The chemical problem at this site is to cover greasy side chains, including L50, I64, F68 and V69, while accommodating polar and charged neighbours such as N47, K63 and D66. They belong to a bacterial helix-turn-helix transcriptional regulator, and the binder is a nanobody. All structures and rankings here come from computation, with no affinity measured.

Target sequence: MKKEILIKFGNRMRKERIRLRLSQEKLATRAGVHRTYIGMIERAEKNITLENIQKICRALNLKIGDFFVDF

Starting nanobody: EVQLVESGGGLVQPGGSLRLSCAASGFTSDNHVDSWVRQAPGKGLEWVSYIIGSTGETNYADSVKGRFTISRDNSKNTLYLQMNSLRAEDTASYYCARLDFGGELRLVWGQGTLVTVSS

Here is the predicted structure of the unmutated complex.
């Protein structure tokens, strides 16, 4: 189902944010997105745009490819 | 109905070349990330390369950088992977995959094509 991909992405984002010792607010500032967006993505509550995936990946020092293999 | 269909796999000697193709149909947007992902026998998935549909930006795994080239022919809706200087460790089933943002986020996979690199 569609929600599984969002759950997997949100879980991976949360793990990487915590590994870097970033609050949701600090990750949002780094990525150039609103703080509430990070929280919603981590809880799989919002569809994710390509632009925002790219911003988040850059902020976490990850490539989009890293998420394909976690699905 | 959306579909990805791979072709071009086969048996090749070390040092050889192959070109894989992935024909896409049924998609309505160029807002996507196309990827090649491989699975060696008995191992997990490894992403190989991706290309962003709207910008053409590419990225490669370190294990294939300099040997593989991802490209797209938009007139044919076809993704390619040119594989050169093949090694035994490149033996795997190769899948194309599309992360599609044209509506609700979805990940679509092809059926896979087997590449065997062996003397």
């Amino acid at each position: 189902m569609k929600k599984e991909i969002l759950i997997k992405f949100g879980n991976r984002m949360r793990k990487e944010r915590i590994r870097l010792r970033l609050s949701q607010e600090k990750l949002a500032t780094r990525a150039g997105v609103h703080r509430t967006y990070i929280g919603m993505i981590e809880r799989a509550e919002k569809n994710i745009t390509l632009e925002n995936i790219q911003k988040i990946c850059r902020a976490l020092n990850l490539k989009i490819g890293d998420f394909f293999v976690d699905f | 109905e959306v579909q990805l269909v791979e072709s071009g796999g086969g048996l090749v000697q070390p040092g050889g070349s192959l070109r894989l193709s992935c024909a896409a149909s049924g998609f309505t947007s160029d807002n996507h990330v196309d990827s090649w992902v491989r699975q060696a026998p008995g191992k997990g998935l490894e992403w190989v390369s991706y290309i962003i549909g709207s910008t053409g930006e590419t990225n490669y795994a370190d294990s294939v950088k300099g040997r593989f080239t991802i490209s797209r022919d938009n007139s044919k809706n076809t993704l390619y992977l040119q594989m050169n200087s093949l090694r035994a460790e490149d033996t795997a089933s190769y899948y194309c995959a599309r992360l599609d943002f044209g509506g609700e986020l979805r990940l679509v996979w092809g059926q896979g094509t087997l590449v065997t690199v062996s003397s």

Residues are numbered sequentially along each chain, without an antibody numbering scheme.

## Positions 59 and 104

Problem: Would the variant with N59->Y and E104->W be predicted to engage the target better than the starting design?

Solution: Yes, and it becomes the running best. In CDR3, E104 only grazes target N47, whereas tryptophan lies against target L6, K46 and N47. In CDR2, position 59 loses its hydrogen bond to target K63, while nearby Y50 gains one to the target's I64 backbone. The broad tryptophan ring plausibly buries more surface, but neither mutation is tested alone.

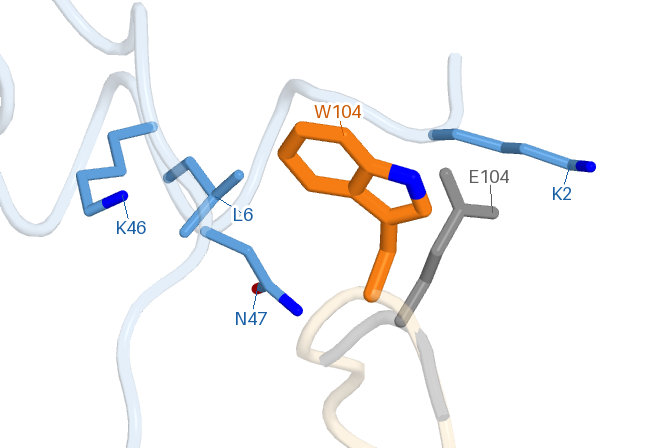
E104->W beside target K2, L6, K46 and N47, with the old side chain gray, the new one orange and target residues blue. The close-ups each come from a single predicted structure, whose polar contacts are dashed; the text counts only contacts that most of the models share.

## Positions 101 and 105

Problem: Would F101->I with L105->K change predicted binding relative to the running best?

Solution: Yes, it is far weaker, and no reliable complex is modelled. In CDR3, F101 had covered target T49, L50 and I53, and L105 had covered target I5 and L6 while its backbone hydrogen-bonded to target N47. Losing a ring and bringing charge to a greasy patch could each hurt.

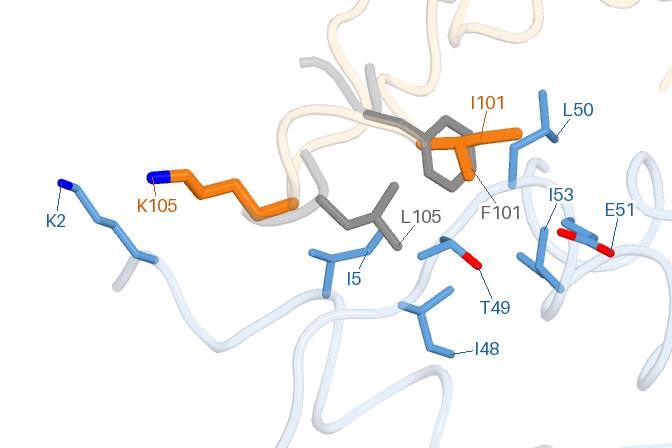
F101->I and L105->K laid onto the earlier pose, near target I5, T49, L50 and I53.

## Position 106

Problem: Weaker or stronger in prediction: the binder with R106->D?

Solution: Weaker. This CDR3 position only brushes target I5, before and after the charge reversal. Elsewhere, binder V33 and S35 lose target F68 and binder L45 loses target V69, while framework W47 picks up F68. That suggests a shifted fit, though the local contacts do not say why.

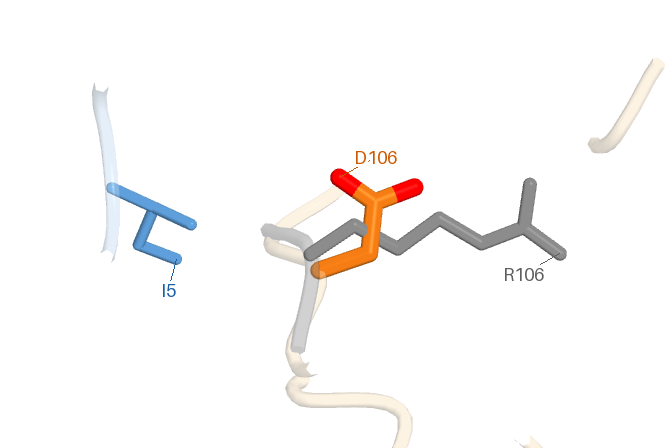
R106->D near target I5.

## Position 99

Problem: Does L99->I leave predicted binding better or worse than the running best?

Solution: Worse. Both isomers reach target F68 from CDR3, but the contacts around target F68 and V69 change just as with R106->D. Isoleucine branches closer to the backbone, which may disturb the packing in this particular background.

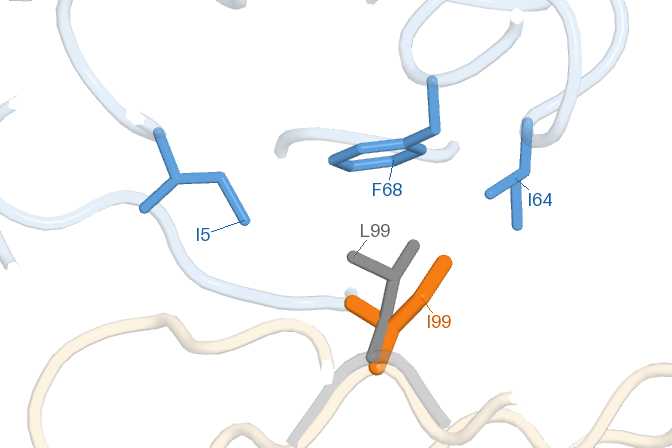
L99->I among target I5, I64 and F68.

## Position 50

Problem: Would the Y50->H variant be preferred over the running best in prediction?

Solution: No, it fares far worse and has no dependable placement. In CDR2, Y50 rests on target I64 and G65 and hydrogen-bonds to the I64 backbone. Histidine is shorter and more polar, and probably cannot do both jobs.

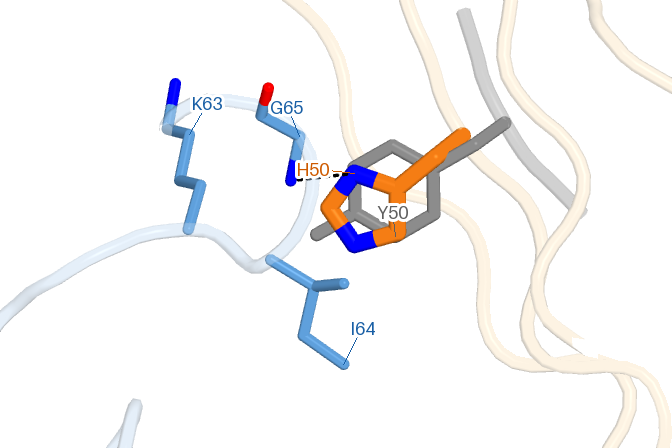
Y50->H beside target K63, I64 and G65.

## Positions 31 and 104

Problem: Would N31->S with W104->E be expected to bind any differently from the running best?

Solution: Yes, far more weakly, with no trustworthy binding geometry. N31 in CDR1 had only skimmed target L50, so losing the tryptophan's cover of target L6, K46 and N47 is the likelier cause. The pairing leaves that unproven.

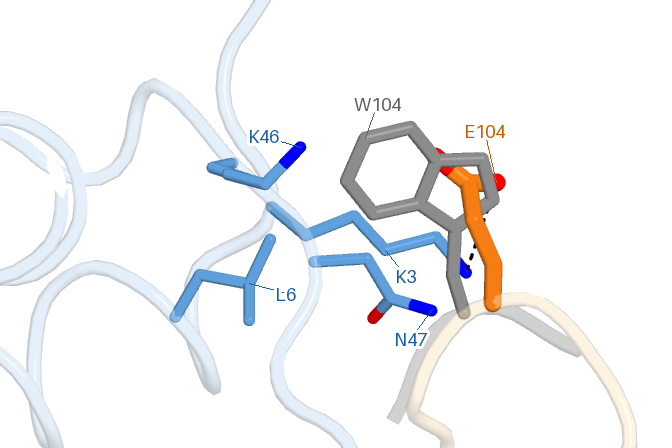
W104->E near target K3, L6, K46 and N47.

## Position 98

Problem: Is the binder with R98->K predicted to be weaker or stronger?

Solution: Weaker. Lysine keeps the charge at the base of CDR3 but loses arginine's faint touch on target F68. Binder Y59 gains target K63, and the shift around target F68 and V69 recurs. Arginine may support the loop's shape, but the contacts leave the cause open.

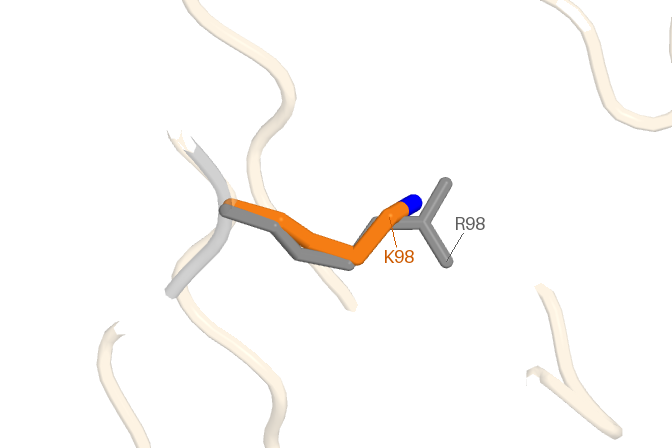
R98->K, with no target residue close enough to be drawn.

## Position 50 again

Problem: Is modelled binding better or worse with Y50->I than with the running best?

Solution: Worse. Isoleucine just grazes target G65 and cannot hydrogen-bond to the target's I64 backbone through its side chain. Binder W47 also loses a hydrogen bond to target D66. Hydrophobicity alone seems a poor substitute for tyrosine's reach and hydroxyl.

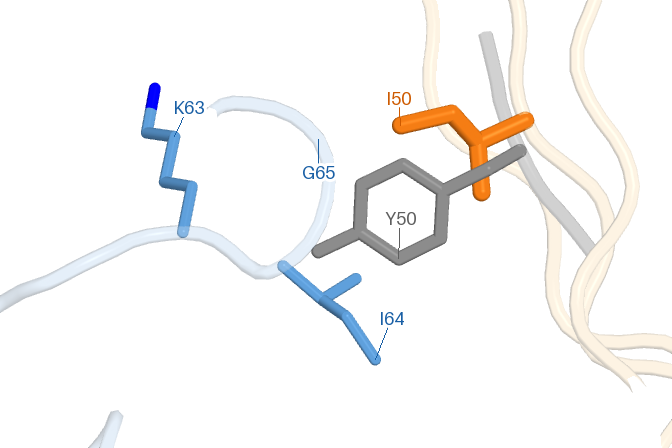
Y50->I beside target K63, I64 and G65.

## Positions 99 and 105

Problem: Would the variant with L99->Y and L105->M be predicted to outdo the running best?

Solution: No, it is far worse, and its position on the target is uncertain. Tyrosine may crowd target F68, and flexible methionine may fit target I5 and L6 less snugly than leucine. Their effects cannot be separated.

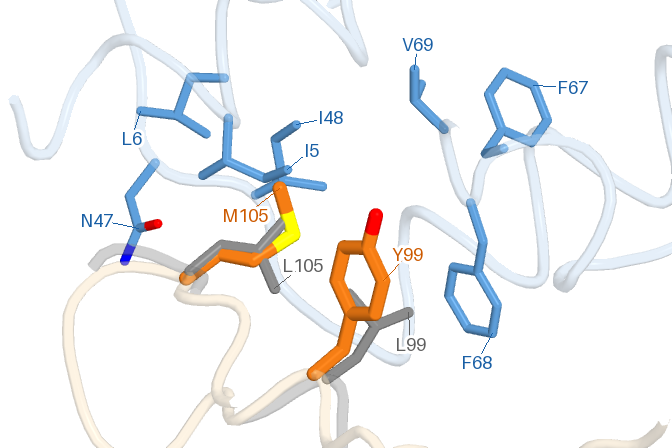
L99->Y and L105->M near target I5, L6, N47 and F68.

## Positions 35 and 50

Problem: Would S35->Y with Y50->V alter predicted binding?

Solution: Yes, it weakens. Tyrosine at 35 in CDR1 keeps serine's contact with target F68, but valine scarcely reaches target I64 and G65 and loses the hydrogen bond there. Binder V33, L45 and W47 also lose interactions, and binder K65 approaches the like-charged target K63. The loss of Y50 is a plausible contributor.

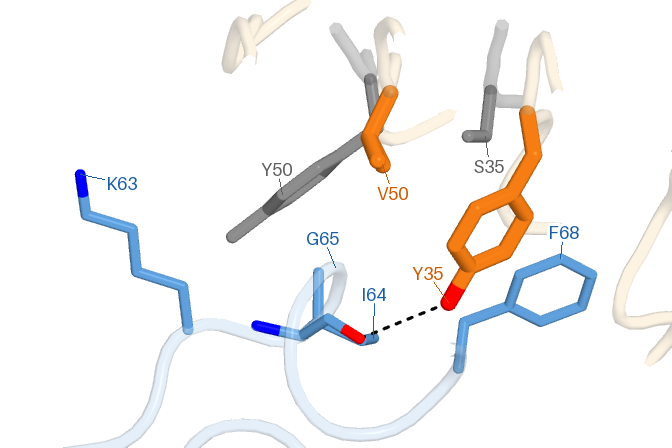
S35->Y and Y50->V beside target K63, I64, G65 and F68.

## Positions 35, 50 and 101

Problem: Weaker or stronger, as modelled: the binder with S35->V, Y50->E and F101->Y?

Solution: Far weaker, with no credible arrangement of the pair. Valine adds a branch by target F68, glutamate brings charge toward target I64, and tyrosine adds a hydroxyl near target L50 and I53. Any of these could be responsible.

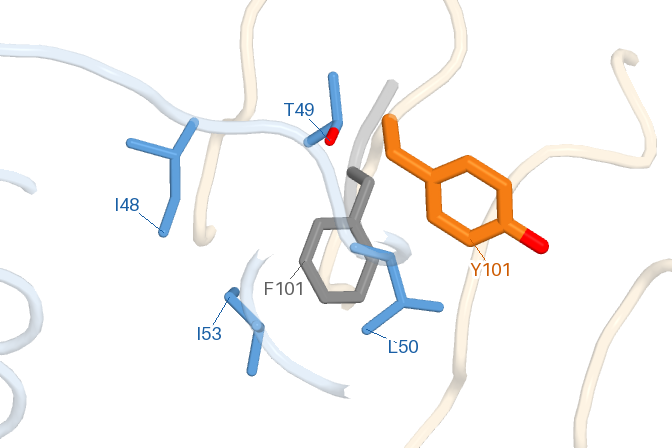
F101->Y beside target I48, T49, L50 and I53.

## Positions 54 and 101

Problem: Do S54->V and F101->I leave predicted binding better or worse than the running best?

Solution: Far worse, and the model cannot settle on a complex. S54 in CDR2 had only brushed target L50, whereas F101 had spanned target T49, L50 and I53. Suspicion falls on losing the ring, though F101->I again has a companion.

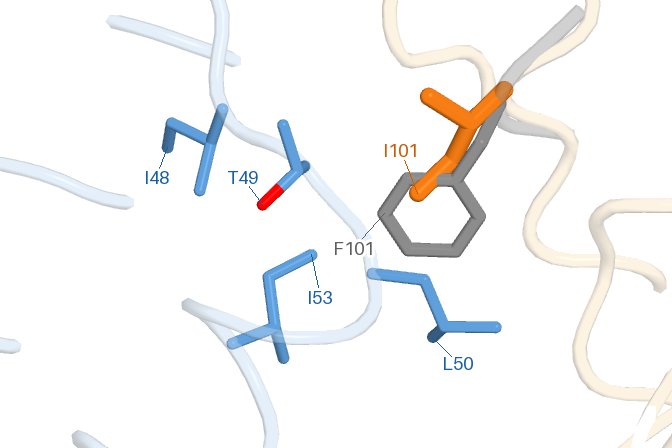
F101->I beside target I48, T49, L50 and I53.

## Position 101

Problem: Would the F101->M variant be favored over the running best in prediction?

Solution: No, it is far worse and cannot be placed reliably. This mutation stands alone, so position 101 itself matters. Methionine is greasy too, which suggests that target T49, L50 and I53 suit phenylalanine's flat, rigid shape.

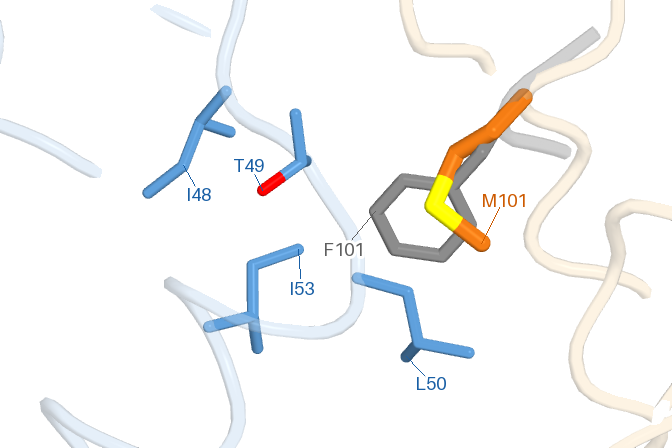
F101->M beside target I48, T49, L50 and I53.

## Positions 33, 98 and 105

Problem: Would V33->A, R98->K and L105->V together change expected binding?

Solution: Yes, it is far weaker, with no dependable pose. V33 in CDR1 had touched target L50, I64 and F68, and L105 had covered target I5 and L6. Shortening both may leave gaps, and R98->K is already unfavorable alone.

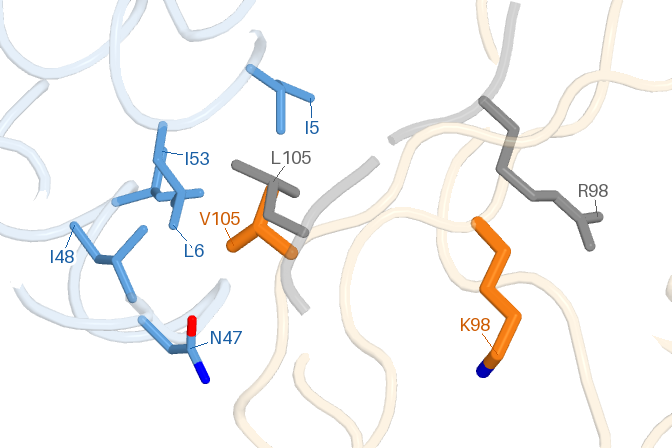
L105->V and R98->K, with target I5, L6, N47, I48 and I53.

## Positions 50, 104 and 106

Problem: Is the binder with Y50->Q, W104->R and R106->S computed to be weaker or stronger?

Solution: Far weaker, and no convincing complex emerges. The rings against target I64 and L6 both give way to flexible polar chains, and arginine may repel target K46. R106 had hardly met target I5. No single cause is isolated.

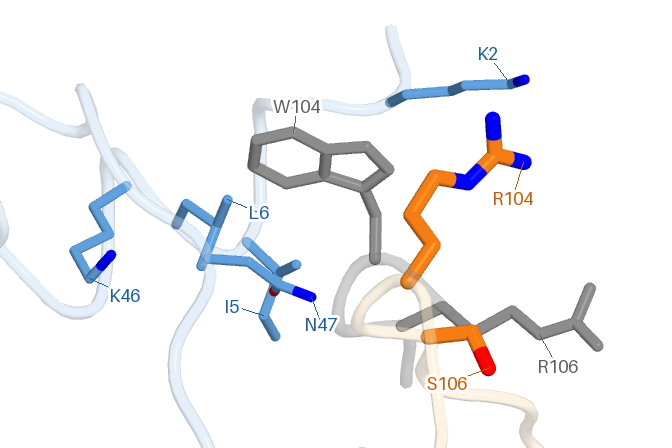
W104->R and R106->S laid onto the earlier pose, near target K2, I5, L6, K46 and N47.

## Positions 50, 52 and 99

Problem: With Y50->F, I52->F and L99->I, is predicted binding better or worse than the running best?

Solution: Far worse. F50 still covers target I64 and G65 but lacks the hydrogen-bonding hydroxyl. F52 in CDR2 presses against target L50, Q54 and I64, which isoleucine only skimmed. I99 keeps target F68, with the same surrounding shift as when tested alone. Added contact at 52 apparently does not ensure a better fit.

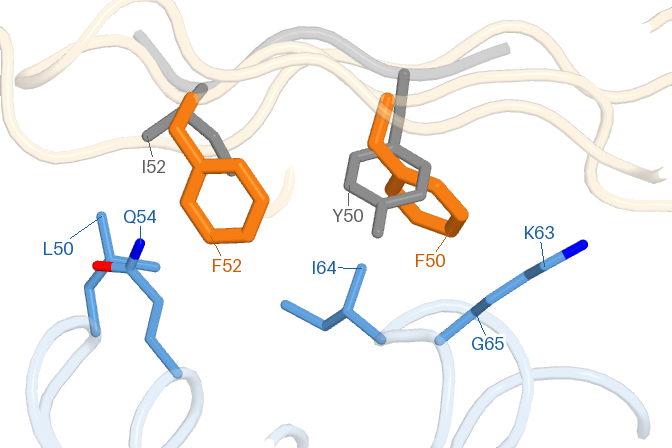
Y50->F and I52->F beside target L50, Q54, K63, I64 and G65.

## Positions 33 and 52

Problem: Would the variant with V33->F and I52->N be predicted to surpass the running best?

Solution: No, it is far worse. F33 keeps target I64 but loses L50 and F68, and N52 only grazes target L50 and Q54. Binder S35, L45 and W47 lose contacts too, although Y59 gains target K63. The ring may be too bulky, or asparagine too polar.

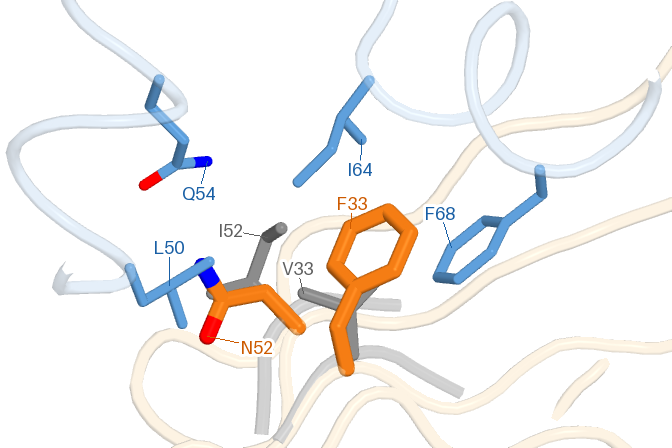
V33->F and I52->N near target L50, Q54, I64 and F68.

## Position 35

Problem: Would S35->M be predicted to bind any differently from the running best?

Solution: Yes, more strongly, and it becomes the running best. Methionine itself only lightly touches target G65 and F68, where serine lay against F68. Framework V37 gains target V69 and binder L105 gains F68, while binder V33 and A97 lose F68 and L107 loses target I5. The flexible nonpolar chain may help the surfaces settle differently, but its own contacts do not explain the gain.

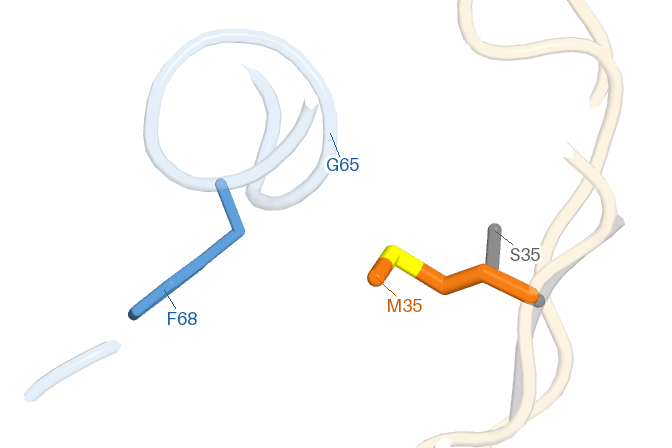
S35->M beside target G65 and F68.

## Positions 53, 59 and 99

Problem: Weaker or stronger in prediction: the binder with G53->A, Y59->E and L99->I?

Solution: Stronger, and all three mutations are kept. Y59 had only brushed target K63, whereas glutamate lies against it and forms a salt bridge. Position 53 in CDR2 has no persistent target contact either way. I99 keeps target F68, and binder M35 now sits firmly against that ring. Charge pairing is an appealing explanation but is not isolated, and L99->I, unfavorable alone earlier, may be helpful here or merely tolerated.

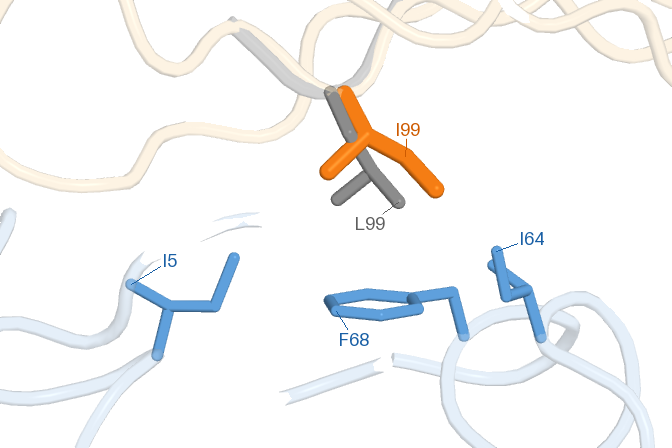
L99->I among target I5, I64 and F68.

## What the target wants

The best design overall carries S35->M, G53->A, N59->E, L99->I and E104->W. It is predicted to bind far better than the start, with a confidently modelled interface.

Final sequence: EVQLVESGGGLVQPGGSLRLSCAASGFTSDNHVDMWVRQAPGKGLEWVSYIIASTGETEYADSVKGRFTISRDNSKNTLYLQMNSLRAEDTASYYCARIDFGGWLRLVWGQGTLVTVSS

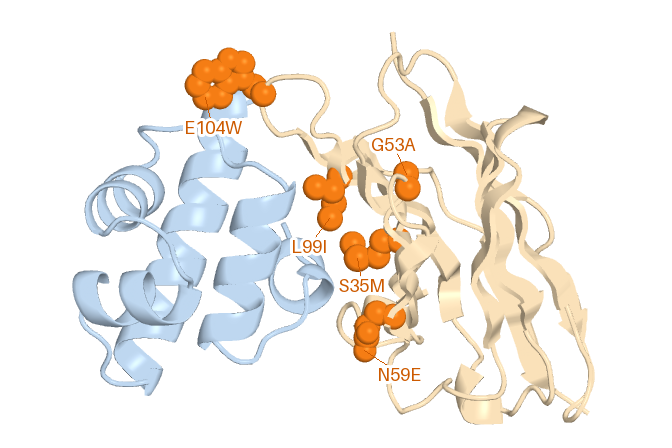
The whole final complex, target pale blue and binder pale orange, with side chains that differ from the start as orange spheres.

The predictions favor two firm aromatic anchors on the binder: F101 against target T49, L50 and I53, and Y50 along target K63, I64 and G65, hydrogen-bonded to the I64 backbone. They also favor methionine at binder position 35, which joins I99 and L105 around target F68.

With less certainty about individual credit, they favor a large ring at 104 and leucine at 105 over the target's N-terminal helix, an acid at 59 facing target K63, and a compact valine at 33 by target L50. The binder backbone at 103 and 105 hydrogen-bonds to target N47. Framework V37, L45, W47 and W109 surround target V69, and W47 hydrogen-bonds to target D66.

The predictions disfavor replacing Y50 or F101, even with similar residues, and disfavor R98->K and R106->D despite the slight contact those arginines make. Combinations that remove W104 or L105, or add rings at 33 or 52, also fare badly.